Design review of a minibinder for a DinB-like domain-containing protein

The target is a DinB-like domain-containing protein from Bacillaceae, possibly a single domain of it.

Target sequence: MYYEQTYKAREKLLELLDGISEEQLHQKHENLWTVSQNVEHLYLIENKITNGLRKAIEVKNEVEEKELNLAKMLSNRTYKVEAPEDITPSEHPYTKAELVDLLEQSRNNLNTFIQEVDEEALHKYGFNHRWIGDLSAQQWVQLVGFHERRHIDQINETLNHTVQ

Starting binder, 65 residues: QPPFTPEQEDFAAVAYQALNARNRGEDYSDLRRKIRELAPQFSDAERRRIAAFAKANAGGIPYNF

Modelled complex:
Amino acid sequence: MYYEQTYKAREKLLELLDGISEEQLHQKHENLWTVSQNVEHLYLIENKITNGLRKAIEVKNEVEEKELNLAKMLSNRTYKVEAPEDITPSEHPYTKAELVDLLEQSRNNLNTFIQEVDEEALHKYGFNHRWIGDLSAQQWVQLVGFHERRHIDQINETLNHTVQ
Amino acid sequence: QPPFTPEQEDFAAVAYQALNARNRGEDYSDLRRKIRELAPQFSDAERRRIAAFAKANAGGIPYNF
């Protein structure tokens, strides 16, 4: 199954959120995003990816699906780049319930897209990742999961900073 | 080292993709053409810095995208 890691990453994220307080969501440290900001970012980027994929299917943007080690590529933390404005989290003081609702909304958007599109089309169409190059729709869905795991690591970093 | 400007990041991303495509033995003609189009905007020093960045990070992607 192509998307097992994407679904498992979301399960892990929701378990993590269930185990923290509203206060922990918004605790700020130095140059770190808050937990809330990491979660908002994940909501924003999942929707951006899904909308980009809908457009790619609509315009029939063909890509060459190359064999890539996305897990290895997404695990690299050598150089930090700032997120584009449209996926940069806000300072809004979301509650835990609101964040969980946002994550459900973006995941439902993604799942609806996957259900609407033939498996063959998921391999044929896609769009360009700024750093990786062209990715098929199925590769973009896998990327959502590996990217989410990286942000789970960032959330754990923020939480461990408070324990010190 | 100062952070890249948005224009420098665009060039760095193209250079990075081209290097990785070359390392995989893939055709990167379109990426090389785009490098030629973007390169005149940058000094020799900027180009060298961006090339060094691409080489140092080959095989991974930047954190926090």

Every structure and every effect on binding described here is a computed prediction, not a measurement.

The first step makes two replacements in the binder, E26R in a loop and F65S at the end of the C-terminal strand. The starting design has no reliable placement on the target, so neither old residue has contacts to report. The pair is predicted to impair binding. The variant cannot be placed either, which leaves the loss unexplained, and the start remains the working design.

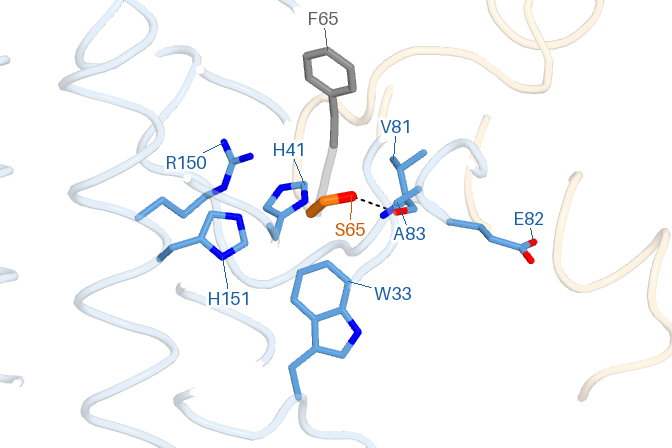
F65S with target W33, V81 and R150, showing the old side chain in gray, the new one in orange and target residues in blue. The close-ups each come from a single predicted structure, whose polar contacts are dashed; the text counts only contacts that most of the models share.

Next come D10E in the first helix and Y63F in the strand, again at positions with no known partners. Predicted binding stays about the same. The binder still finds no definite position, and these chemically modest changes, a longer acid and a ring without its hydroxyl, are not kept.

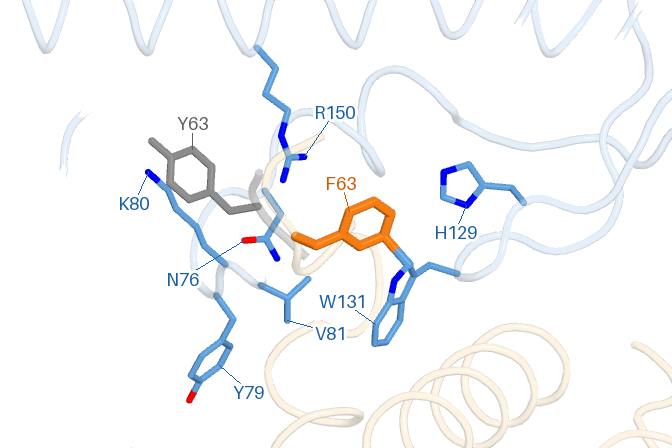
Y63F with target Y79, K80, V81 and R150.

Step three combines F4T in the N-terminal loop, E9R and D10A in the first helix, and Y63R in the strand, all without established contacts. Together they are predicted to impair binding and are dropped. They remove two aromatic rings and make the binder more positive, but without a dependable complex the cause cannot be traced.

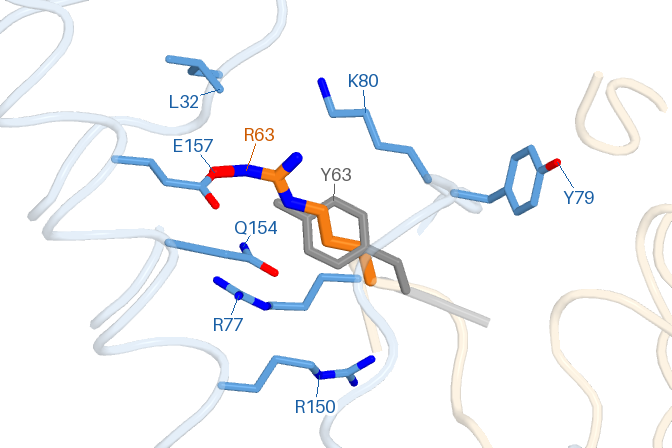
Y63R with target R77, K80, R150 and Q154.

Step four tries I61L, in the loop before the strand, and F65H, still on the unplaced starting design. There is no appreciable change in predicted binding, although the variant does take up a defined position. L61 lies against target M73, L74, W131 and I132, with a main-chain hydrogen bond to M73. H65 meets target L32 and W33, and its backbone bonds to target Q154. This suggests a hydrophobic site for an aliphatic residue at binder position 61, but neither replacement is carried forward.

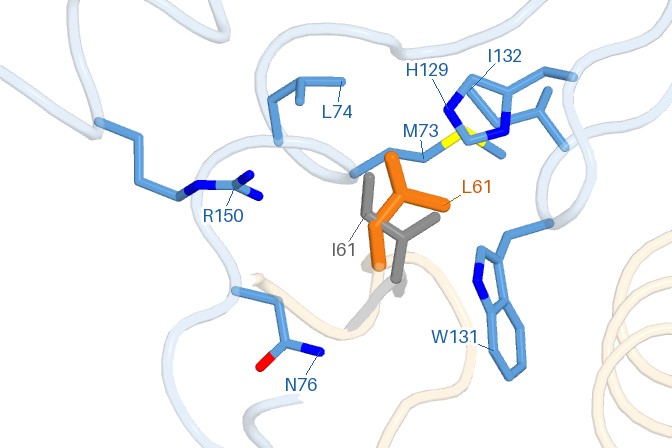
I61L with target M73, L74, W131 and I132.

P6I and E9Q follow, replacing a proline and an acid early in the first helix, where the working design has no assignable contacts. Binding is predicted to be essentially unaffected. The placement remains uncertain, and the starting sequence stays.

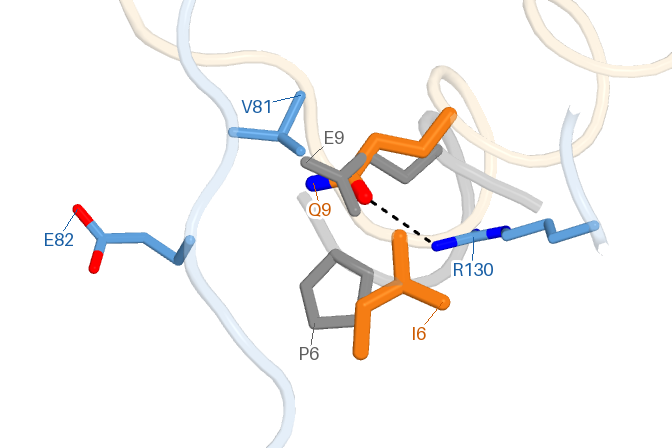
E9Q and P6I with target V81, E82 and R130.

Step six exchanges two aromatic residues whose partners are unknown, with Y16V in the first helix and F65R at the C-terminus. The pair is predicted to improve binding greatly, and both enter the working design. The binder now has a defined position, with V16 against target W131. R65 lies along target W33 and K80, while its backbone pairs with that of target V81 and bonds to target Q154. The smaller valine may let the helix settle over W131, and arginine's long chain may suit the face of W33, but their contributions cannot be separated.

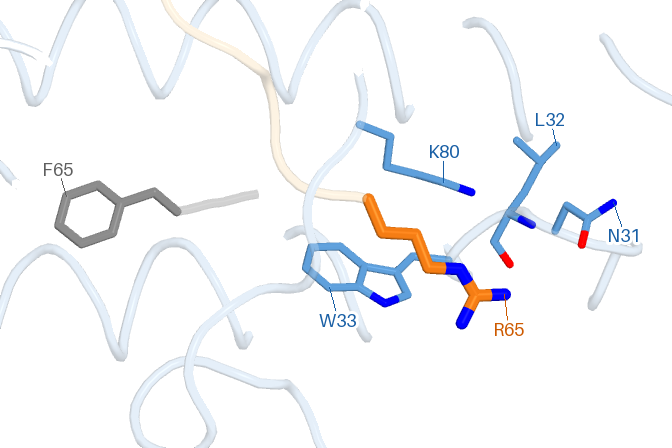
F65R with target N31, L32, W33 and K80, the old binder being superimposed on the new pose.

Step seven introduces F53M in the third helix, where the phenylalanine touches target Y79 and W131, and N64M in the strand, where the asparagine touches target A83. The prediction is improved binding, so both are kept. M53 retains the same partners. M64 reaches beyond target A83 to P84 and I87, and its backbone bonds to target Q154. Elsewhere, binder F4 gains contact with target Y79 as binder A56 and N57 lose it, and binder I61 loses its packing against target M73. Methionine plausibly suits the nonpolar patch around target P84 better than an amide does, though F53M may share the credit.

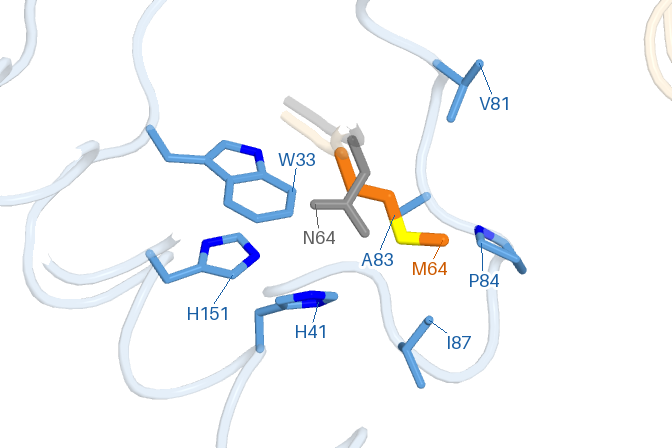
N64M with target A83, P84 and I87.

Step eight makes E9M and A12K in the first helix, A56I in the third, and R65N. In the working design, E9 forms a salt bridge with target R130, A12 sits against target W131, and A56 only grazes target T78. R65 now touches target N31 and K80 and hydrogen-bonds to the N31 backbone. These replacements are predicted to impair binding severely and are discarded. No reliable complex remains. Losing the salt bridge and forcing a long, charged lysine against the tryptophan are both credible causes.

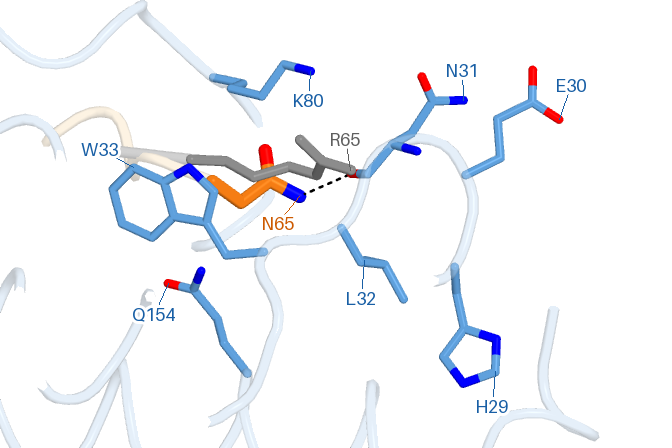
R65N with target N31, W33 and K80.

Step nine joins three loop replacements, F4Y, E26F and G59P, to R65I. F4 rests on target Y79, E26 brushes target K66 and E67, G59 skims target K72 and M73, and R65 has its contacts with target N31 and K80. Predicted binding is much impaired, and none is retained. Y4 still meets target Y79, while F26 and P59 touch target K66 and K72 respectively. I65 keeps target K80 and pairs with the V81 backbone, but loses N31. That loss may matter, as may proline's restriction of the loop leading into the strand.

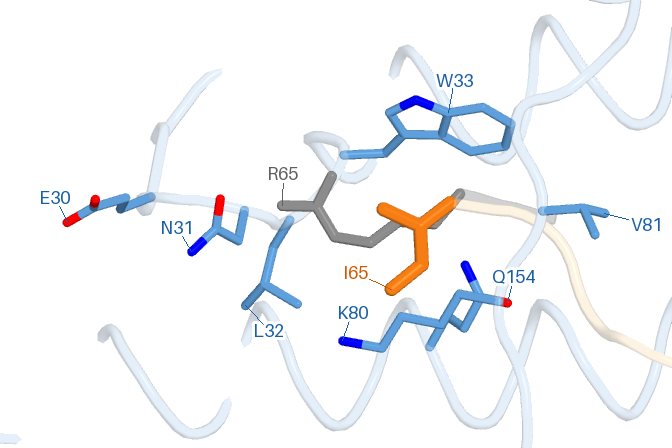
R65I with target N31, W33, K80 and V81.

Step ten makes G60S and Y63S. G60, in the loop, scarcely reaches target M73. Y63 contacts target R77, Y79, K80, R150 and Q154, and its backbone pairs with target Y79 and V81. Predicted binding holds about level. S60 now rests on target M73, and S63 keeps the strand pairing and the contacts with target R77 and R150, adding a hydrogen bond to the Y79 backbone. Binder M64 loses its bond to target Q154, while binder R65 is no longer close to the like charge of target K80. The ring appears dispensable, perhaps because the main chain does much of the work here. The working design is left as it is.

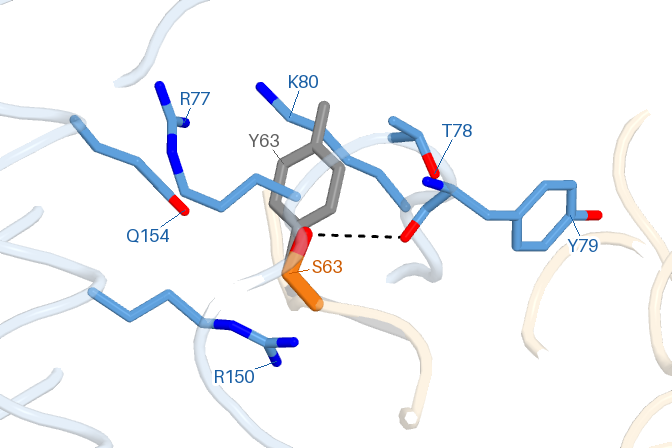
Y63S with target R77, Y79, K80 and R150.

Two loop residues become leucine in step eleven, F4L and P62L. F4 touches target Y79, while P62 sits against target V81 and W131 with its backbone bonded to target R150. The pair is predicted to impair binding strongly and is set aside. L4 has no lasting contact, and L62 touches target Y79, V81 and W131 but lacks the R150 bond. Binder Y63 also loses its packing against target Y79, and binder M64 loses target P84 and Q154, although the binder P6 backbone gains a bond to target R130. Proline may hold the entry to the strand in shape, but the missing phenylalanine could matter too.

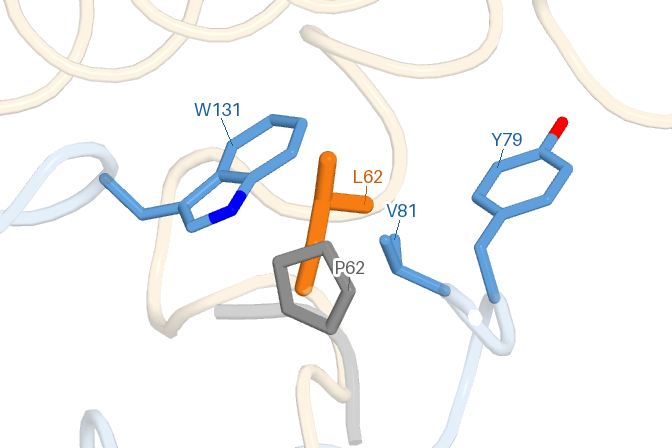
P62L with target Y79, V81 and W131.

Step twelve repeats G60S and Y63S, adding F11L in the first helix and I61V. G60 and Y63 have the contacts described in step ten, and F11 has no persistent partner. I61 touches target L74, W131 and I132, with backbone bonds to target M73 and R150. This combination is predicted to improve binding, and all four replacements join the working design. V61 keeps those bonds and trades contact with target W131 for M73. S60 meets target N76, and S63 behaves as before. Binder E26 gains a salt bridge with target K66, and the binder P6 backbone bonds to target R130. Since the serines alone make little difference, the gain probably involves I61V, F11L or their interplay with the serines.

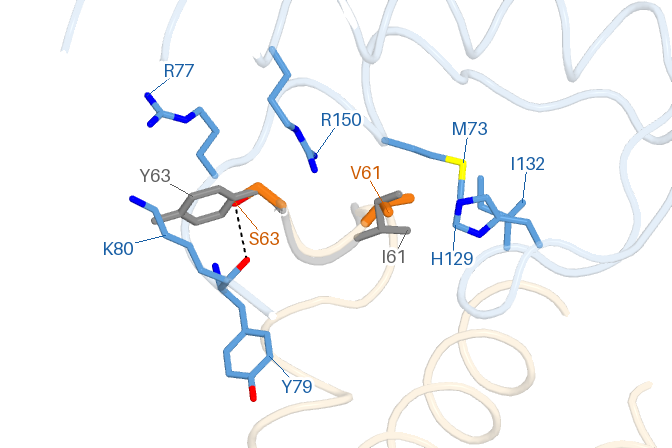
Y63S and I61V with target M73, R77, Y79, I132 and R150.

Step thirteen pairs A13P with E26D. A13, within the first helix, lies against target R130 and W131, and E26 holds the salt bridge to target K66. A large impairment of binding is predicted, so neither is adopted. P13 keeps the same neighbors, but D26 touches K66 without bridging to it. Binder E9 and Q17 gain hydrogen bonds, yet E9 loses target V81 and its salt bridge to R130, and binder P6 loses its bond to that arginine. Proline likely distorts the helix, and aspartate may be too short for its partner.

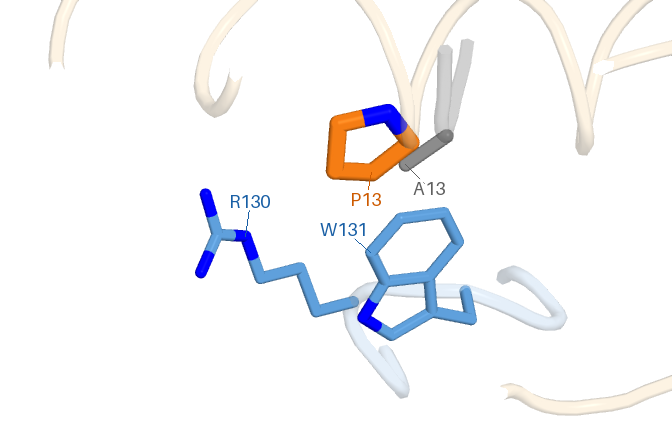
A13P with target R130 and W131.

R32L and Q41R come next, both at second-helix positions that make no sustained contact with the target. Predicted binding is about unchanged, and they are not kept. The new side chains also stay off the interface, which probably explains the indifference. Elsewhere, binder R65 picks up target L32, and the binder S63 side chain loses its bond to target Y79.

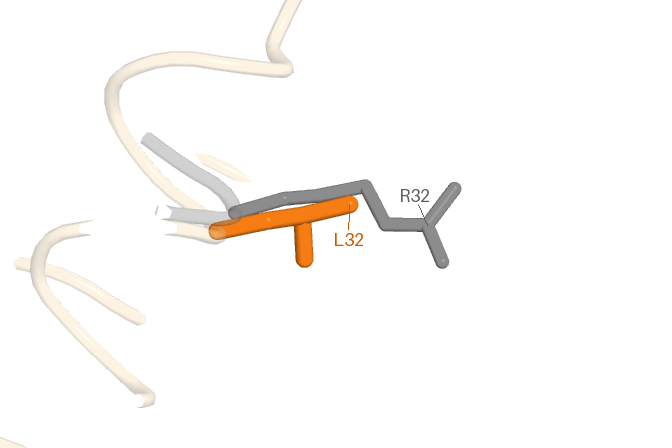
R32L, with no target residue near enough to be drawn.

In step fifteen, D10S replaces an acid that forms a salt bridge with target R130, and M64R replaces the methionine lying on target A83, P84 and I87. The two are predicted to impair binding sharply, and the working design stands. S10 still hydrogen-bonds to R130 but offers no charge. R64 keeps target A83 and exchanges P84 and I87 for W33 and H41, while binder V61 gains target W131. The lost charge pair and the vacated nonpolar patch could each contribute.

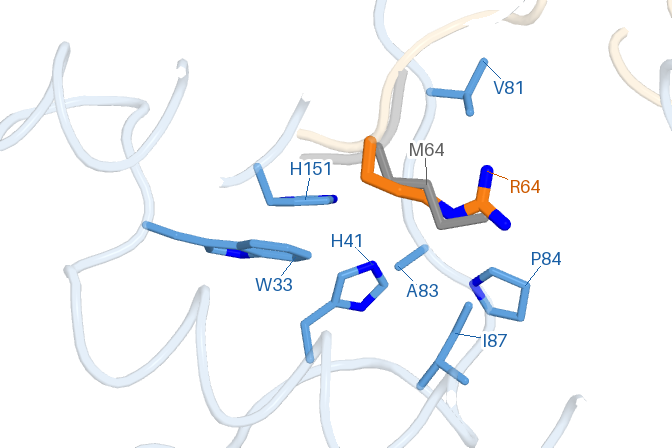
M64R with target W33, H41, A83, P84 and I87.

Step sixteen enlarges two small residues with A12D and G59Y. A12 rests against target W131, and G59 lightly brushes target K72 and M73. Predicted binding is heavily impaired, and the pair is dropped. The binder can no longer be placed reliably. As in step eight, this accompanies a charge at binder position 12, suggesting that the spot beside target W131 needs a small nonpolar residue. Neither step isolates that change, however, and losing glycine's flexibility may also hurt.

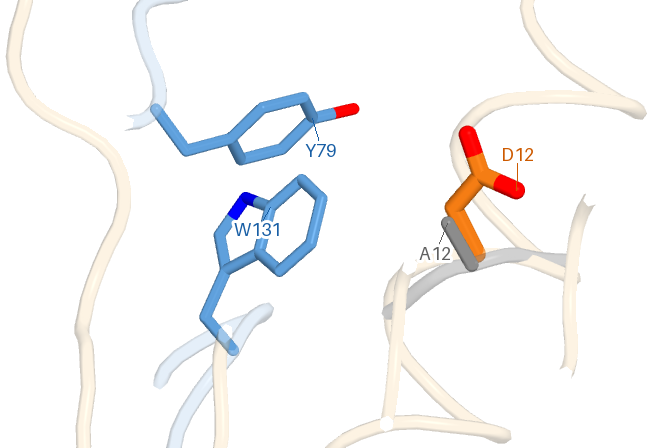
A12D with target Y79 and W131.

Step seventeen makes E26K, at the residue paired with target K66, and P62D, at the proline that touches target Y79, V81 and W131 and bonds to R150. The result is predicted to impair binding greatly and is not retained. No dependable placement survives. Judging from the earlier contacts, lysine would face a like charge, and aspartate would have to shed water to enter a hydrophobic site.

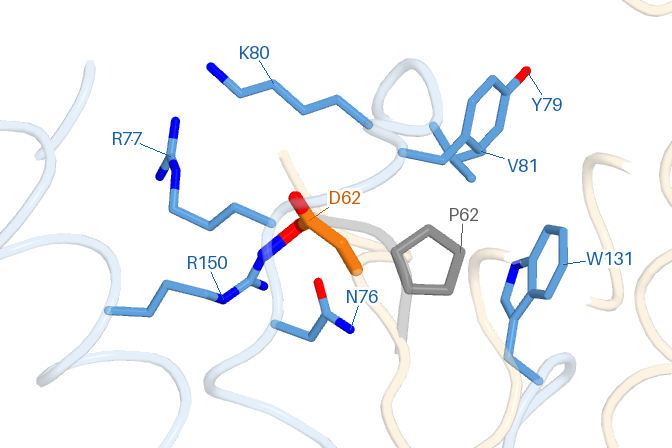
P62D with target Y79, V81, W131 and R150.

Step eighteen tests E9W and S63V. E9 touches target V81 and bridges to target R130, while S63 pairs with the target strand and bonds through its hydroxyl to the Y79 backbone. Binding is predicted to be far weaker, so both are left out. W9 lies on target V81 and W131 without the salt bridge. V63 keeps the main-chain pairing and adds target K80, but has no hydroxyl to offer. Binder F4 and P6 lose their contacts as binder Q17, V61 and R65 gain others. The added nonpolar contact apparently does not repay the lost polar interactions.

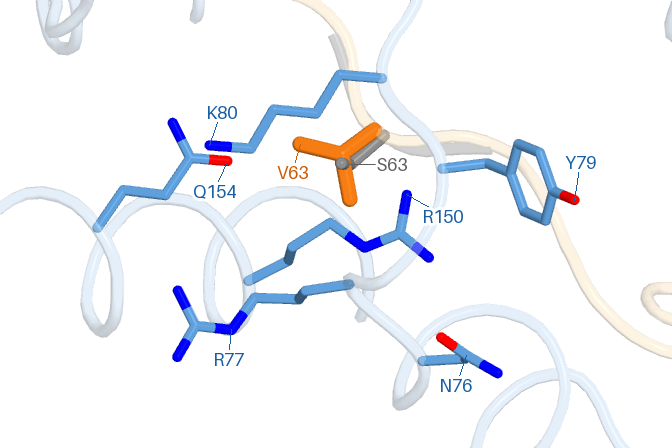
S63V with target R77, Y79, K80 and R150.

Step nineteen places rings along the loop and strand with G59Y, V61H, S63W and M64H. G59 grazes target K72 and M73, V61 sits on target M73, L74 and I132, S63 touches target R77 and R150, and M64 covers target A83, P84 and I87. The set is predicted to impair binding severely and is not adopted. Y59 gains nothing. H61 meets target L74, H129 and I132 but loses the backbone bond to R150. W63 keeps the strand pairing and bonds to target Q154, while H64 gives up target P84 and I87 for H41. Crowding and poorer coverage of the hydrophobic patches are plausible reasons, with no single replacement identifiable as the cause.

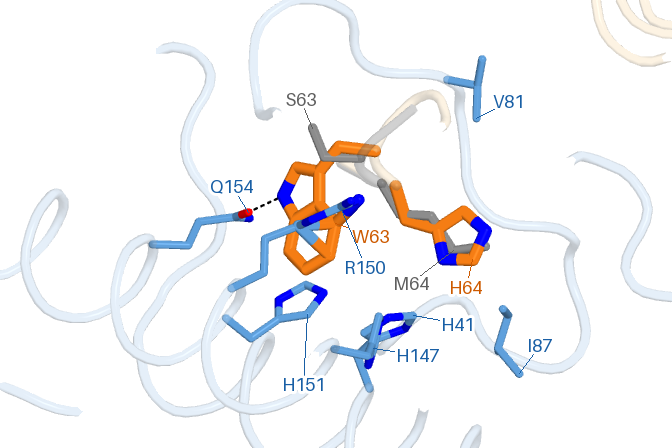
M64H and S63W with target H41, I87, R150 and Q154.

The best design overall is the one from step twelve, carrying F11L, Y16V, F53M, G60S, I61V, Y63S, N64M and F65R. It is predicted to bind far better than the start, and its interface is modelled with confidence.

Final sequence: QPPFTPEQEDLAAVAVQALNARNRGEDYSDLRRKIRELAPQFSDAERRRIAAMAKANAGSVPSMR

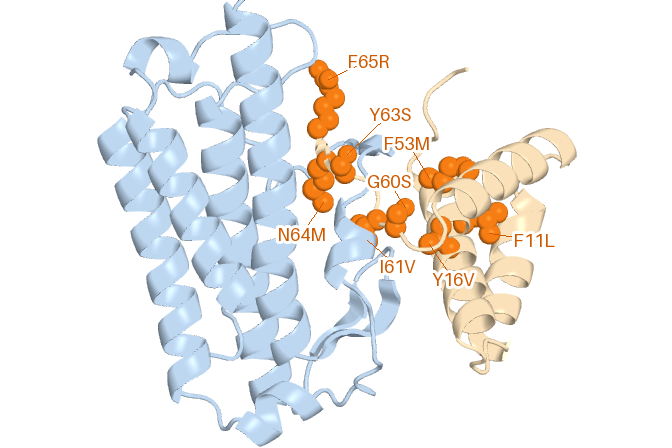
The whole final complex, with the target pale blue, the binder pale orange and side chains that differ from the start as orange spheres.

The predictions favor a binder whose C-terminal strand pairs backbone to backbone with target Y79 and V81, with hydrophobic anchors on either side. These are a compact aliphatic residue at position 61 for target M73, L74 and I132, proline at 62 for target Y79, V81 and W131, and methionine at 64 for target A83, P84 and I87. Serine suffices at 63. Arginine at 65 accompanies the largest predicted gain, but its only steady final contact is through the backbone, so the role of its side chain is uncertain.

They also favor surrounding target W131 with small nonpolar residues from the first helix, namely A12, A13 and V16, supported by binder Q17 and M53, while binder F4 rests on target Y79. Acids at binder positions 9 and 10 complement target R130, and glutamate at 26 reaches target K66.

The predictions disfavor designs that lose those salt bridges, put charge at binder positions 12, 62 or 64, place proline in the middle of the first helix, replace G59 or P62, or crowd the strand with rings. Each of these cautions rests on replacements made in combination, so it is firmer for the combination than for any one residue.